# Substitutions in a nanobody directed at an Enterococcus LexA-type domain

The target was a LexA repressor DNA-binding domain-containing protein from Enterococcus, possibly a single domain of it. The site was a largely helical surface with both charged and hydrophobic side chains.

Target sequence: MLRRDRIIVFIDSYMREQGCSPTVREICANEGIKTTSLIHRHLVRLEKKGLLYRERRFQSRGLRFTDKGRAYVSEVKESELMAVQSE

Starting nanobody (VHH): QVQLVESGGGLVQAGGSLRLSCAASGNIGDIYLMGWYRQTPGSQRELVATIVIRSSSGAGNTNYVDSVKGRFTISGDNAKNTVYLQMSSLKPEDTAVYYCNLVILDPFSGRRQDYWGQGTQVTVSS

Here is the predicted structure of the unmutated complex.
Amino acid sequence: MLRRDRIIVFIDSYMREQGCSPTVREICANEGIKTTSLIHRHLVRLEKKGLLYRERRFQSRGLRFTDKGRAYVSEVKESELMAVQSE
Amino acid sequence: QVQLVESGGGLVQAGGSLRLSCAASGNIGDIYLMGWYRQTPGSQRELVATIVIRSSSGAGNTNYVDSVKGRFTISGDNAKNTVYLQMSSLKPEDTAVYYCNLVILDPFSGRRQDYWGQGTQVTVSS
Repeated sequence: MLRRDRIIVFIDSYMREQGCSPTVREICANEGIKTTSLIHRHLVRLEKKGLLYRERRFQSRGLRFTDKGRAYVSEVKESELMAVQSE
Repeated sequence: QVQLVESGGGLVQAGGSLRLSCAASGNIGDIYLMGWYRQTPGSQRELVATIVIRSSSGAGNTNYVDSVKGRFTISGDNAKNTVYLQMSSLKPEDTAVYYCNLVILDPFSGRRQDYWGQGTQVTVSS
């Protein structure tokens, strides 16, 4: 699974379990990365693709999925579940 | 912890029907894969049917091995975390131990985790 896809799956899972979006530092911790700039670049790319947007009121926990982003996450999860069947 | 409980096996005459069920318990997530495999002595487990289940919308994509298409139907009840295999037009060749399978994703690592039931015998006599 690509890092981009792990990041969006983590964001979705975090929201479902915690009731809020993860911070960039929490995303870094999940990826085993110390440098927040790499995660910020991934997030900028995901926003440019129309998968995420930022809700200003929630500051560091402002990441949100668009409808396109929710559909993409669903497809990534389903593809990963079915990978064993493809062998 | 995740557990699977299978039921519904038994002895049936050729041409008959059986319905297998498998209930999952524990935290299995918002999307998961359930299915049935079967095994005869001396052979590897063979895929029979799978179904994708979403907690928000219920049953999704299904897949079947060619030998059961048109005879077996897999379905899910996401309210009960349960999958069913309706087996019809049974043949002696369908005789096997049937195993329920659950595949989930770890919510943080995204890694697949597989769970298996204990198996239920299906015997089709001629």

All structures and binding effects described here were computed, and none was measured experimentally. Numbering is sequential along each chain, not by an antibody scheme.

Initially, the binder's CDR1 and CDR3 loops met around target Leu81, CDR2 lay against target Glu78 and Gln85, and CDR3 extended to target Phe10 and Asn30. Each mutant was made from the running best and compared with it.

## I104F/F108I

In CDR3, Ile104 grazed target Leu81, while Phe108 rested on target Phe10 and made a backbone hydrogen bond to target Asn30. Predicted binding was stronger, and this mutant became the running best. Both new side chains made only light contact, but binder Ser109 and Arg111 now hydrogen-bonded to target Asn30, and binder Arg112 to the backbone of target Ala83. The loop may have settled more favorably, though neither substitution could be credited alone.

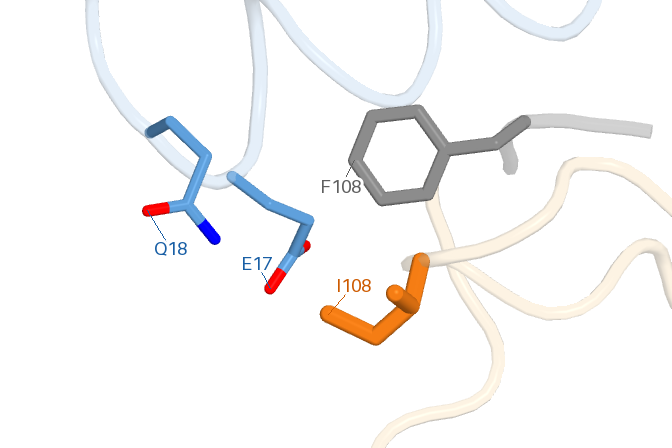
F108I near target Glu17 and Gln18, with the old binder laid onto the new pose (old side chain gray, new orange, target residues blue). The close-ups each come from a single predicted structure, whose polar contacts are dashed; the discussion ignores those that don't recur across predictions.

## R54L

Arg54 in CDR2 formed a salt bridge with target Glu78 and a hydrogen bond to target Ser74. Predicted affinity fell. Leucine found no lasting contact, and the loss of those polar interactions was the likely cause.

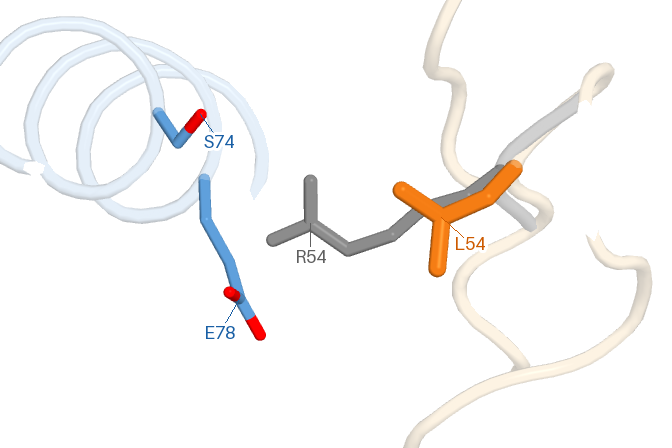
R54L with target Ser74 and Glu78.

## I31W/L105A

Ile31 in CDR1 lay against target Lys77, Glu78 and Leu81, and Leu105 in CDR3 against target Lys77, Glu80 and Leu81. Predicted binding was much weaker, and the binder could not be placed reliably. Tryptophan may have crowded the helix, or alanine left a gap beside it.

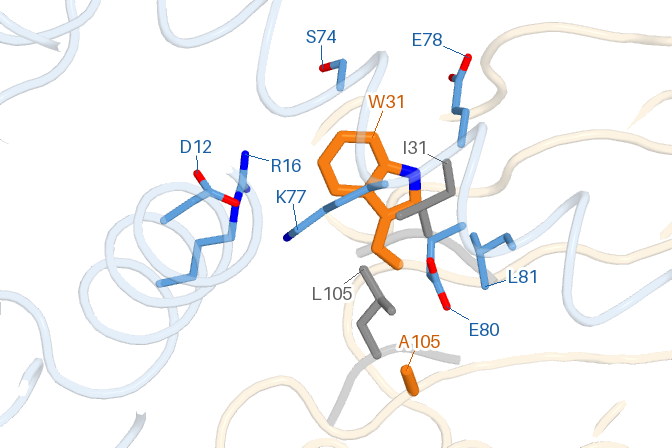
I31W/L105A with target residues including Lys77, Glu78, Glu80 and Leu81.

## F104P/R112Y

Binder Phe104 brushed target Leu81, while binder Arg112 contacted target Glu80 and Gln85 and hydrogen-bonded to the Ala83 backbone. The pair was expected to hurt greatly. No dependable pose emerged, so contacts could not explain why. Proline might have distorted CDR3, and tyrosine might have replaced arginine's interactions poorly.

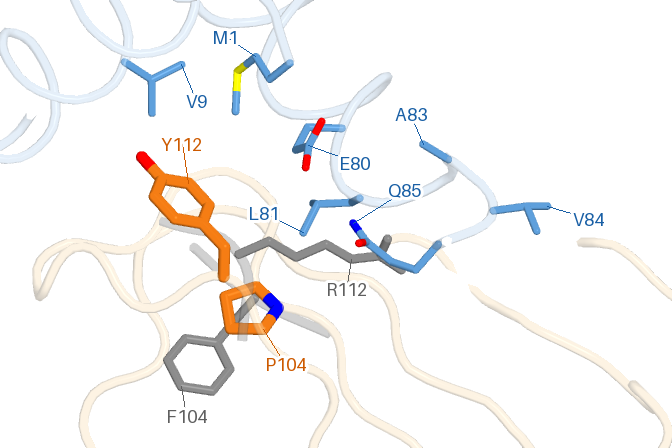
F104P/R112Y laid onto the earlier design's pose, near target Glu80, Leu81, Ala83 and Gln85.

## P107D

Pro107 in CDR3 rested against target Glu17. Predicted affinity fell sharply. Aspartate placed a negative charge beside that glutamate, suggesting repulsion, perhaps compounded by the loss of proline's rigidity.

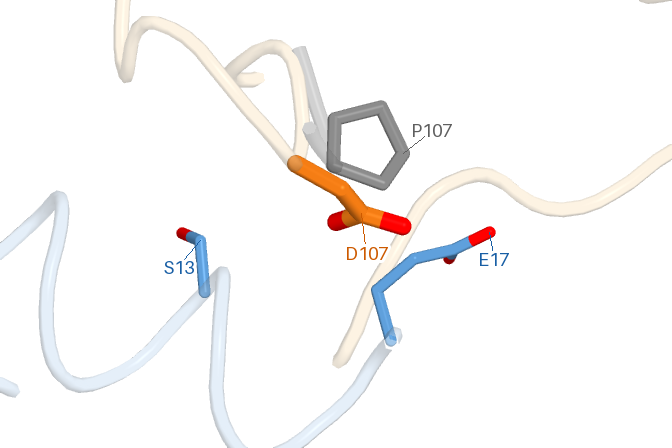
P107D with target Ser13 and Glu17.

## V52L/I108F

Val52 in CDR2 lightly touched target Glu78 and Met82, as binder Ile108 did target Phe10, Glu17 and Gln18. Predicted binding was essentially unchanged, and the running best was retained. Binder Leu52 packed against target Glu78 and Leu81, and binder Phe108 against target Glu17. However, hydrogen bonds from binder Arg54 and Asn61 to target Ser74 and Glu78 disappeared, possibly offsetting the added packing.

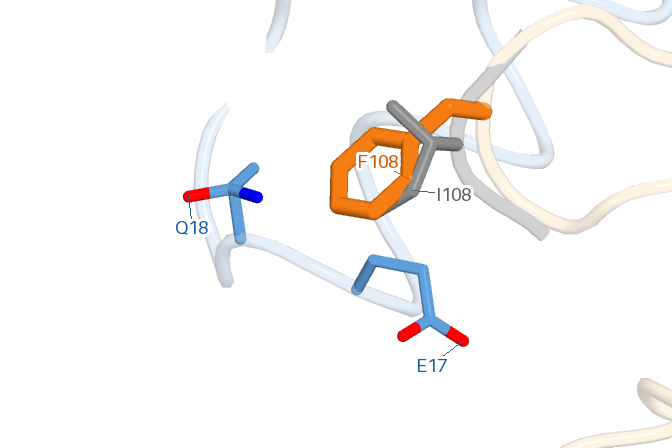
I108F with target Glu17 and Gln18.

## V103K/P107S

In CDR3, Val103 sat on target Leu81 and Pro107 on target Glu17. This mutant had weaker predicted binding. Ser107 kept its contact, but Lys103 scarcely reached the leucine, and CDR3 lost both hydrogen bonds to target Asn30. A charge beside a hydrophobic patch, a looser loop, or both could have been responsible.

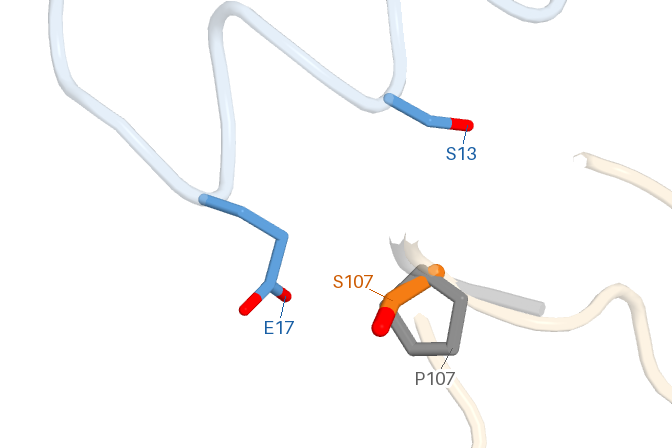
P107S with target Ser13 and Glu17.

## L105W

Binder Leu105 spanned target Lys77, Glu80 and Leu81. Predicted affinity held about level, and the substitution was not kept. Tryptophan reached target Met1 and Val9 but left Leu81. Binder Leu33 and Thr50 gained contacts with target Gln85 while binder Arg112 lost several of its own, so the larger ring apparently traded one set of interactions for another.

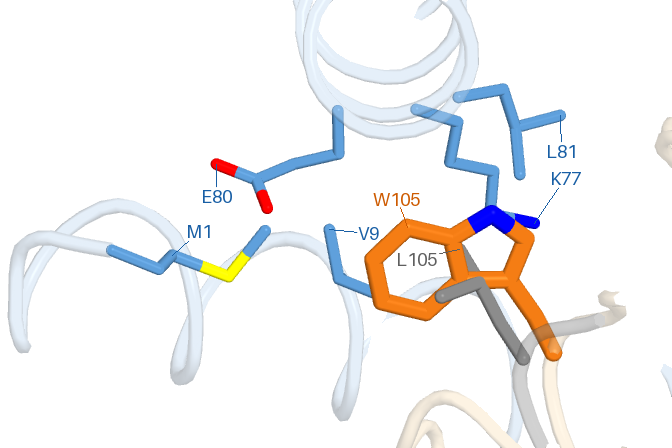
L105W with target Met1, Val9, Lys77, Glu80 and Leu81.

## L33I/R111L

Leu33 in CDR1 contacted target Leu81. Arg111 in CDR3 hydrogen-bonded to the backbone of target Asn30, close to the like-charged target Arg6. Together the substitutions were expected to hurt. Ile33 touched target Leu81 and Met82, but Leu111 had no steady partner, and binder Arg54, Asn61 and Val103 each lost a contact. These losses seemingly outweighed any relief of charge repulsion.

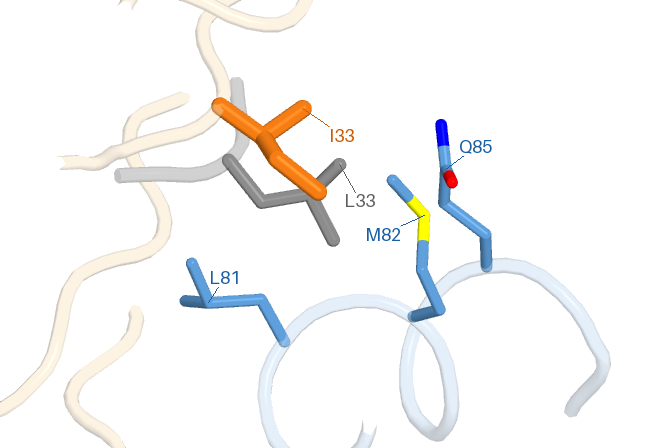
L33I with target Leu81, Met82 and Gln85.

## D30S

Asp30 in CDR1 formed salt bridges with target Arg16 and Lys77, while lying near the like-charged target Asp12. Predicted binding became far weaker. Serine only grazed target Arg16, and binder Arg54 and Asn61 lost their hydrogen bonds. The two salt bridges were probably worth much more than the nearby repulsion cost.

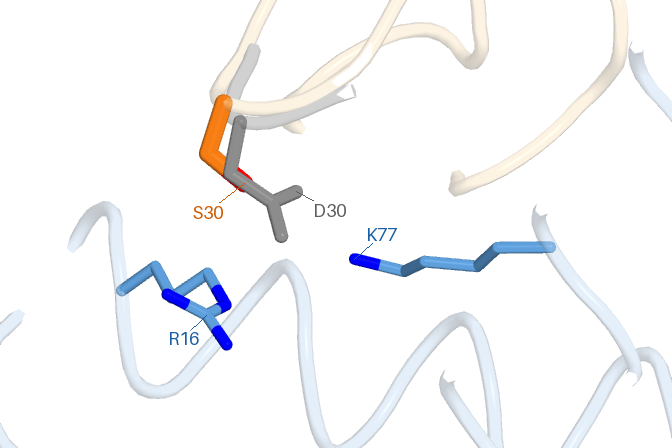
D30S with target Arg16 and Lys77.

## G110W/R112T

In CDR3, Gly110 skimmed target Val9 and Ser13, and Arg112 engaged target Glu80, Ala83 and Gln85. Predicted affinity fell. Trp110 packed against target Arg6, Val9, Phe10 and Asn30, hydrogen-bonding to the last, and Thr112 met target Val84. Yet binder Leu105 left target Leu81, and the loop's earlier bonds to target Asn30 vanished. The new contacts may have displaced more useful ones.

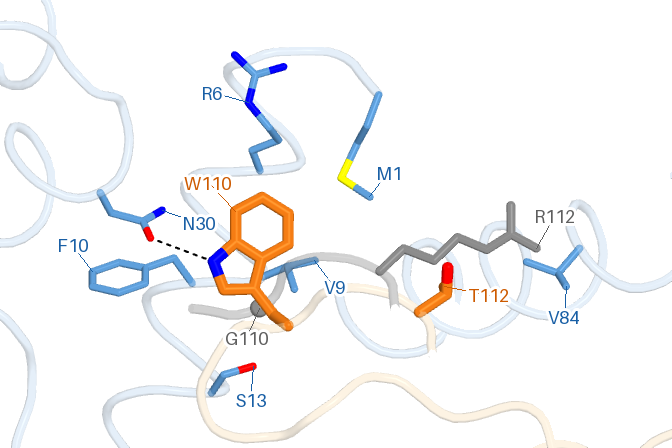
G110W/R112T with target residues including Arg6, Val9, Phe10, Asn30 and Val84.

## L33D

Binder Leu33 lay against target Leu81. With aspartate there, predicted binding was much weaker. The new residue made only glancing contact with target Leu81 and Met82, and CDR3 lost its bonds to target Asn30. A carboxylate is costly to strip of water and probably suited this hydrophobic surface poorly.

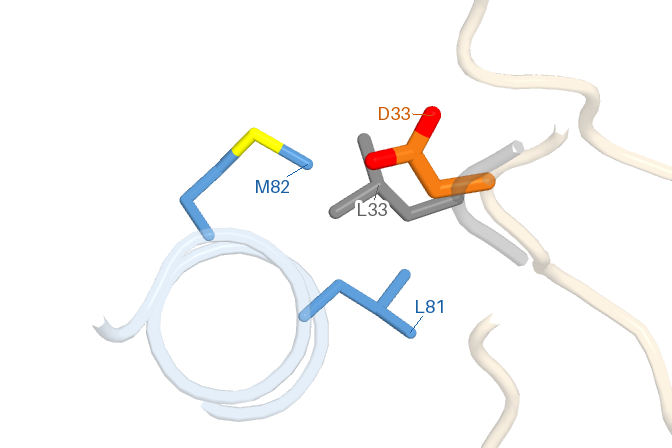
L33D with target Leu81 and Met82.

## Y32H/S109T

Tyr32 in CDR1 made marginal contact with target Leu81, and Ser109 in CDR3 a backbone hydrogen bond to target Asn30. Predicted affinity rose, and both substitutions entered the running best. His32 and Thr109 made the same contacts as their predecessors, which left the gain unexplained and attributable to neither alone.

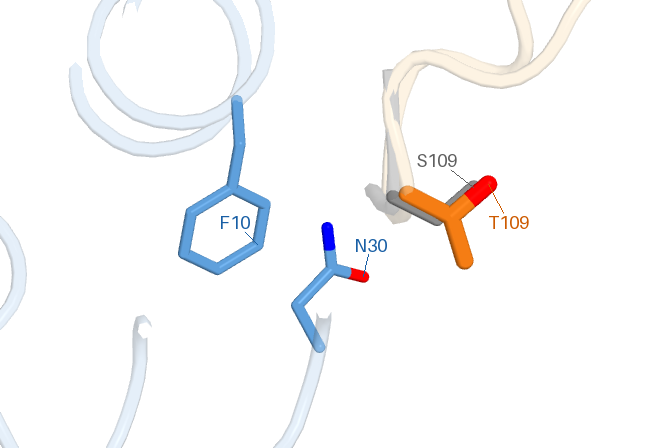
S109T with target Phe10 and Asn30.

## N27F/V103A

Asn27 in CDR1 hydrogen-bonded to target Glu17, and binder Val103 packed against target Leu81. A large fall in predicted affinity followed. Phe27 had no stable contact, Ala103 hardly reached the leucine, and binder Thr109 and Arg112 lost hydrogen bonds. Either the missing polar partner or the thinner packing could have contributed.

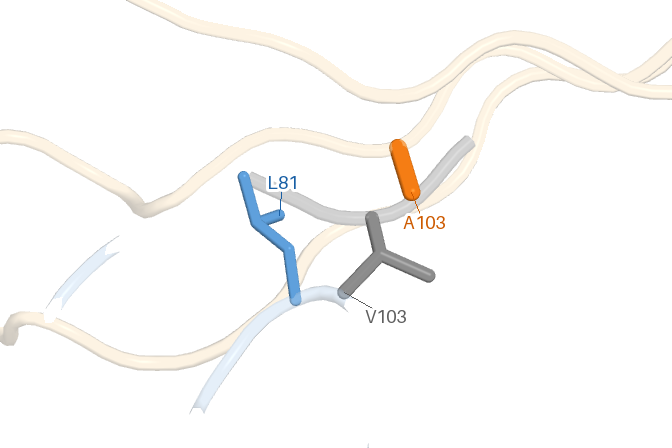
V103A with target Leu81.

## I108F/T109V

Binder Ile108 brushed target Phe10, and binder Thr109 held the backbone hydrogen bond to target Asn30. The combination was expected to hurt severely. Phe108 packed against target Phe10 and Tyr14 and Val109 against target Arg6, but hydrogen bonds to target Asn30, Glu17 and Glu80 were lost. Since I108F had been tolerated alongside V52L, T109V was the likelier cause, although it was never tested alone.

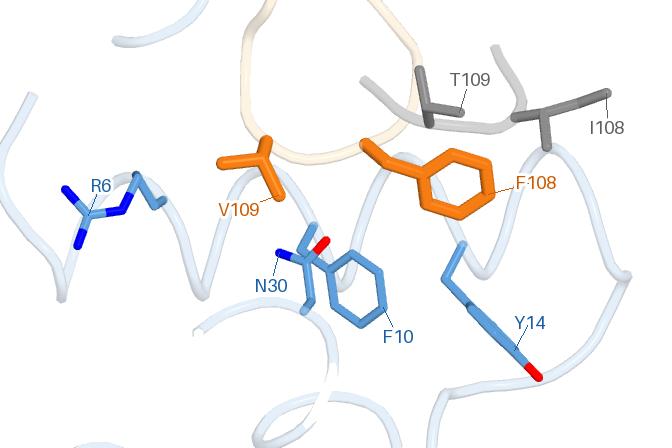
I108F/T109V near target Arg6, Phe10, Tyr14 and Asn30, with the old binder laid onto the new pose.

## L105F

In the running best, Leu105 touched target Lys77 and Leu81. Phenylalanine was expected to help and was carried forward. It kept both contacts and added target Glu80. Binder Leu47 and Thr50 engaged target Gln85, and binder Val103 reached target Val84, although binder Arg112 gave up some contacts. The ring plausibly filled the space better than leucine while, unlike tryptophan, staying on target Leu81.

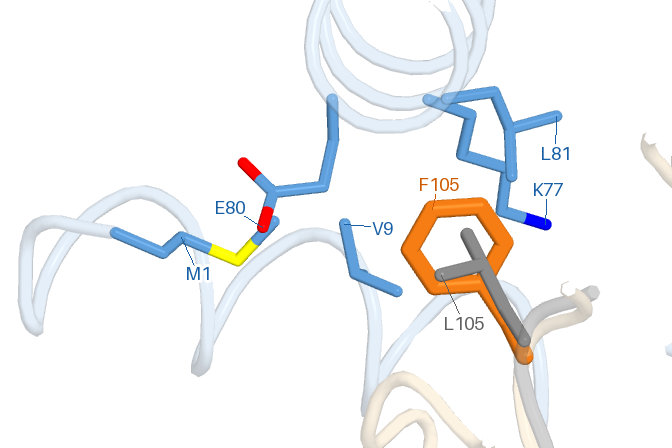
L105F with target Met1, Val9, Lys77, Glu80 and Leu81.

## I31V

Binder Ile31 contacted target Lys77, Glu78 and Leu81. Predicted binding was weaker with valine. One carbon smaller, it no longer reached target Glu78, and the hydrogen bonds of binder Arg54 and Asn61 were lost. Isoleucine may therefore have helped to seat the neighboring polar contacts.

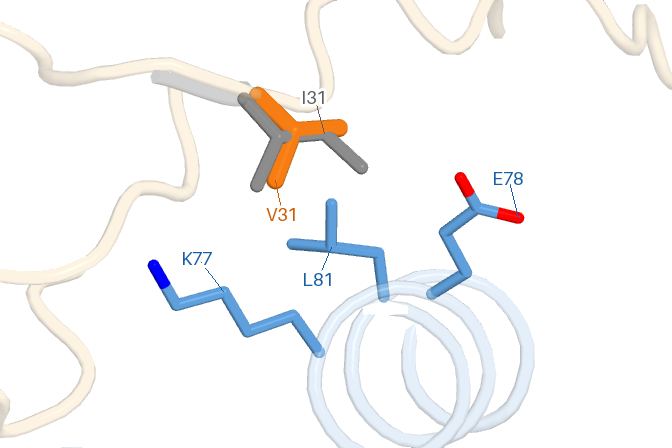
I31V with target Lys77, Glu78 and Leu81.

## Y32H/I104F/L105F/F108I/S109T

The best design overall carried these five substitutions. Its predicted binding was far stronger than that of the starting nanobody, and its interface was modelled with confidence.

Final sequence: QVQLVESGGGLVQAGGSLRLSCAASGNIGDIHLMGWYRQTPGSQRELVATIVIRSSSGAGNTNYVDSVKGRFTISGDNAKNTVYLQMSSLKPEDTAVYYCNLVFFDPITGRRQDYWGQGTQVTVSS

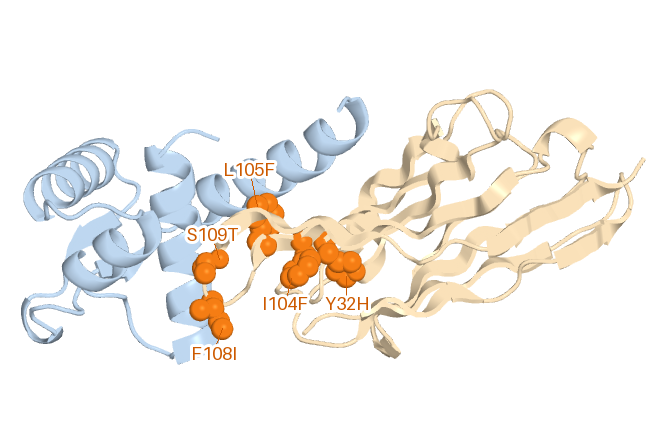
The final complex, with the target pale blue, the binder pale orange and side chains that differ from the start as orange spheres.

The predictions favored a hydrophobic cluster around target Leu81, formed by binder Ile31, Leu33, Val103 and Phe105. Fit appeared to matter more than bulk: isoleucine was preferred to valine at position 31, and at position 105 phenylalanine improved on leucine whereas tryptophan did not.

Around that cluster, they favored matched polar partners: an acid at binder position 30 for target Arg16 and Lys77, and arginine at binder position 54 for target Ser74 and Glu78. The favored design also had binder Pro107 against target Glu17 and hydrogen bonds to target Glu17, Asn30, Glu78 and Gln85. The predictions argued against charged or smaller residues in the cluster, an acid facing target Glu17, and extra packing gained at the expense of CDR3's backbone hydrogen bonds with target Asn30.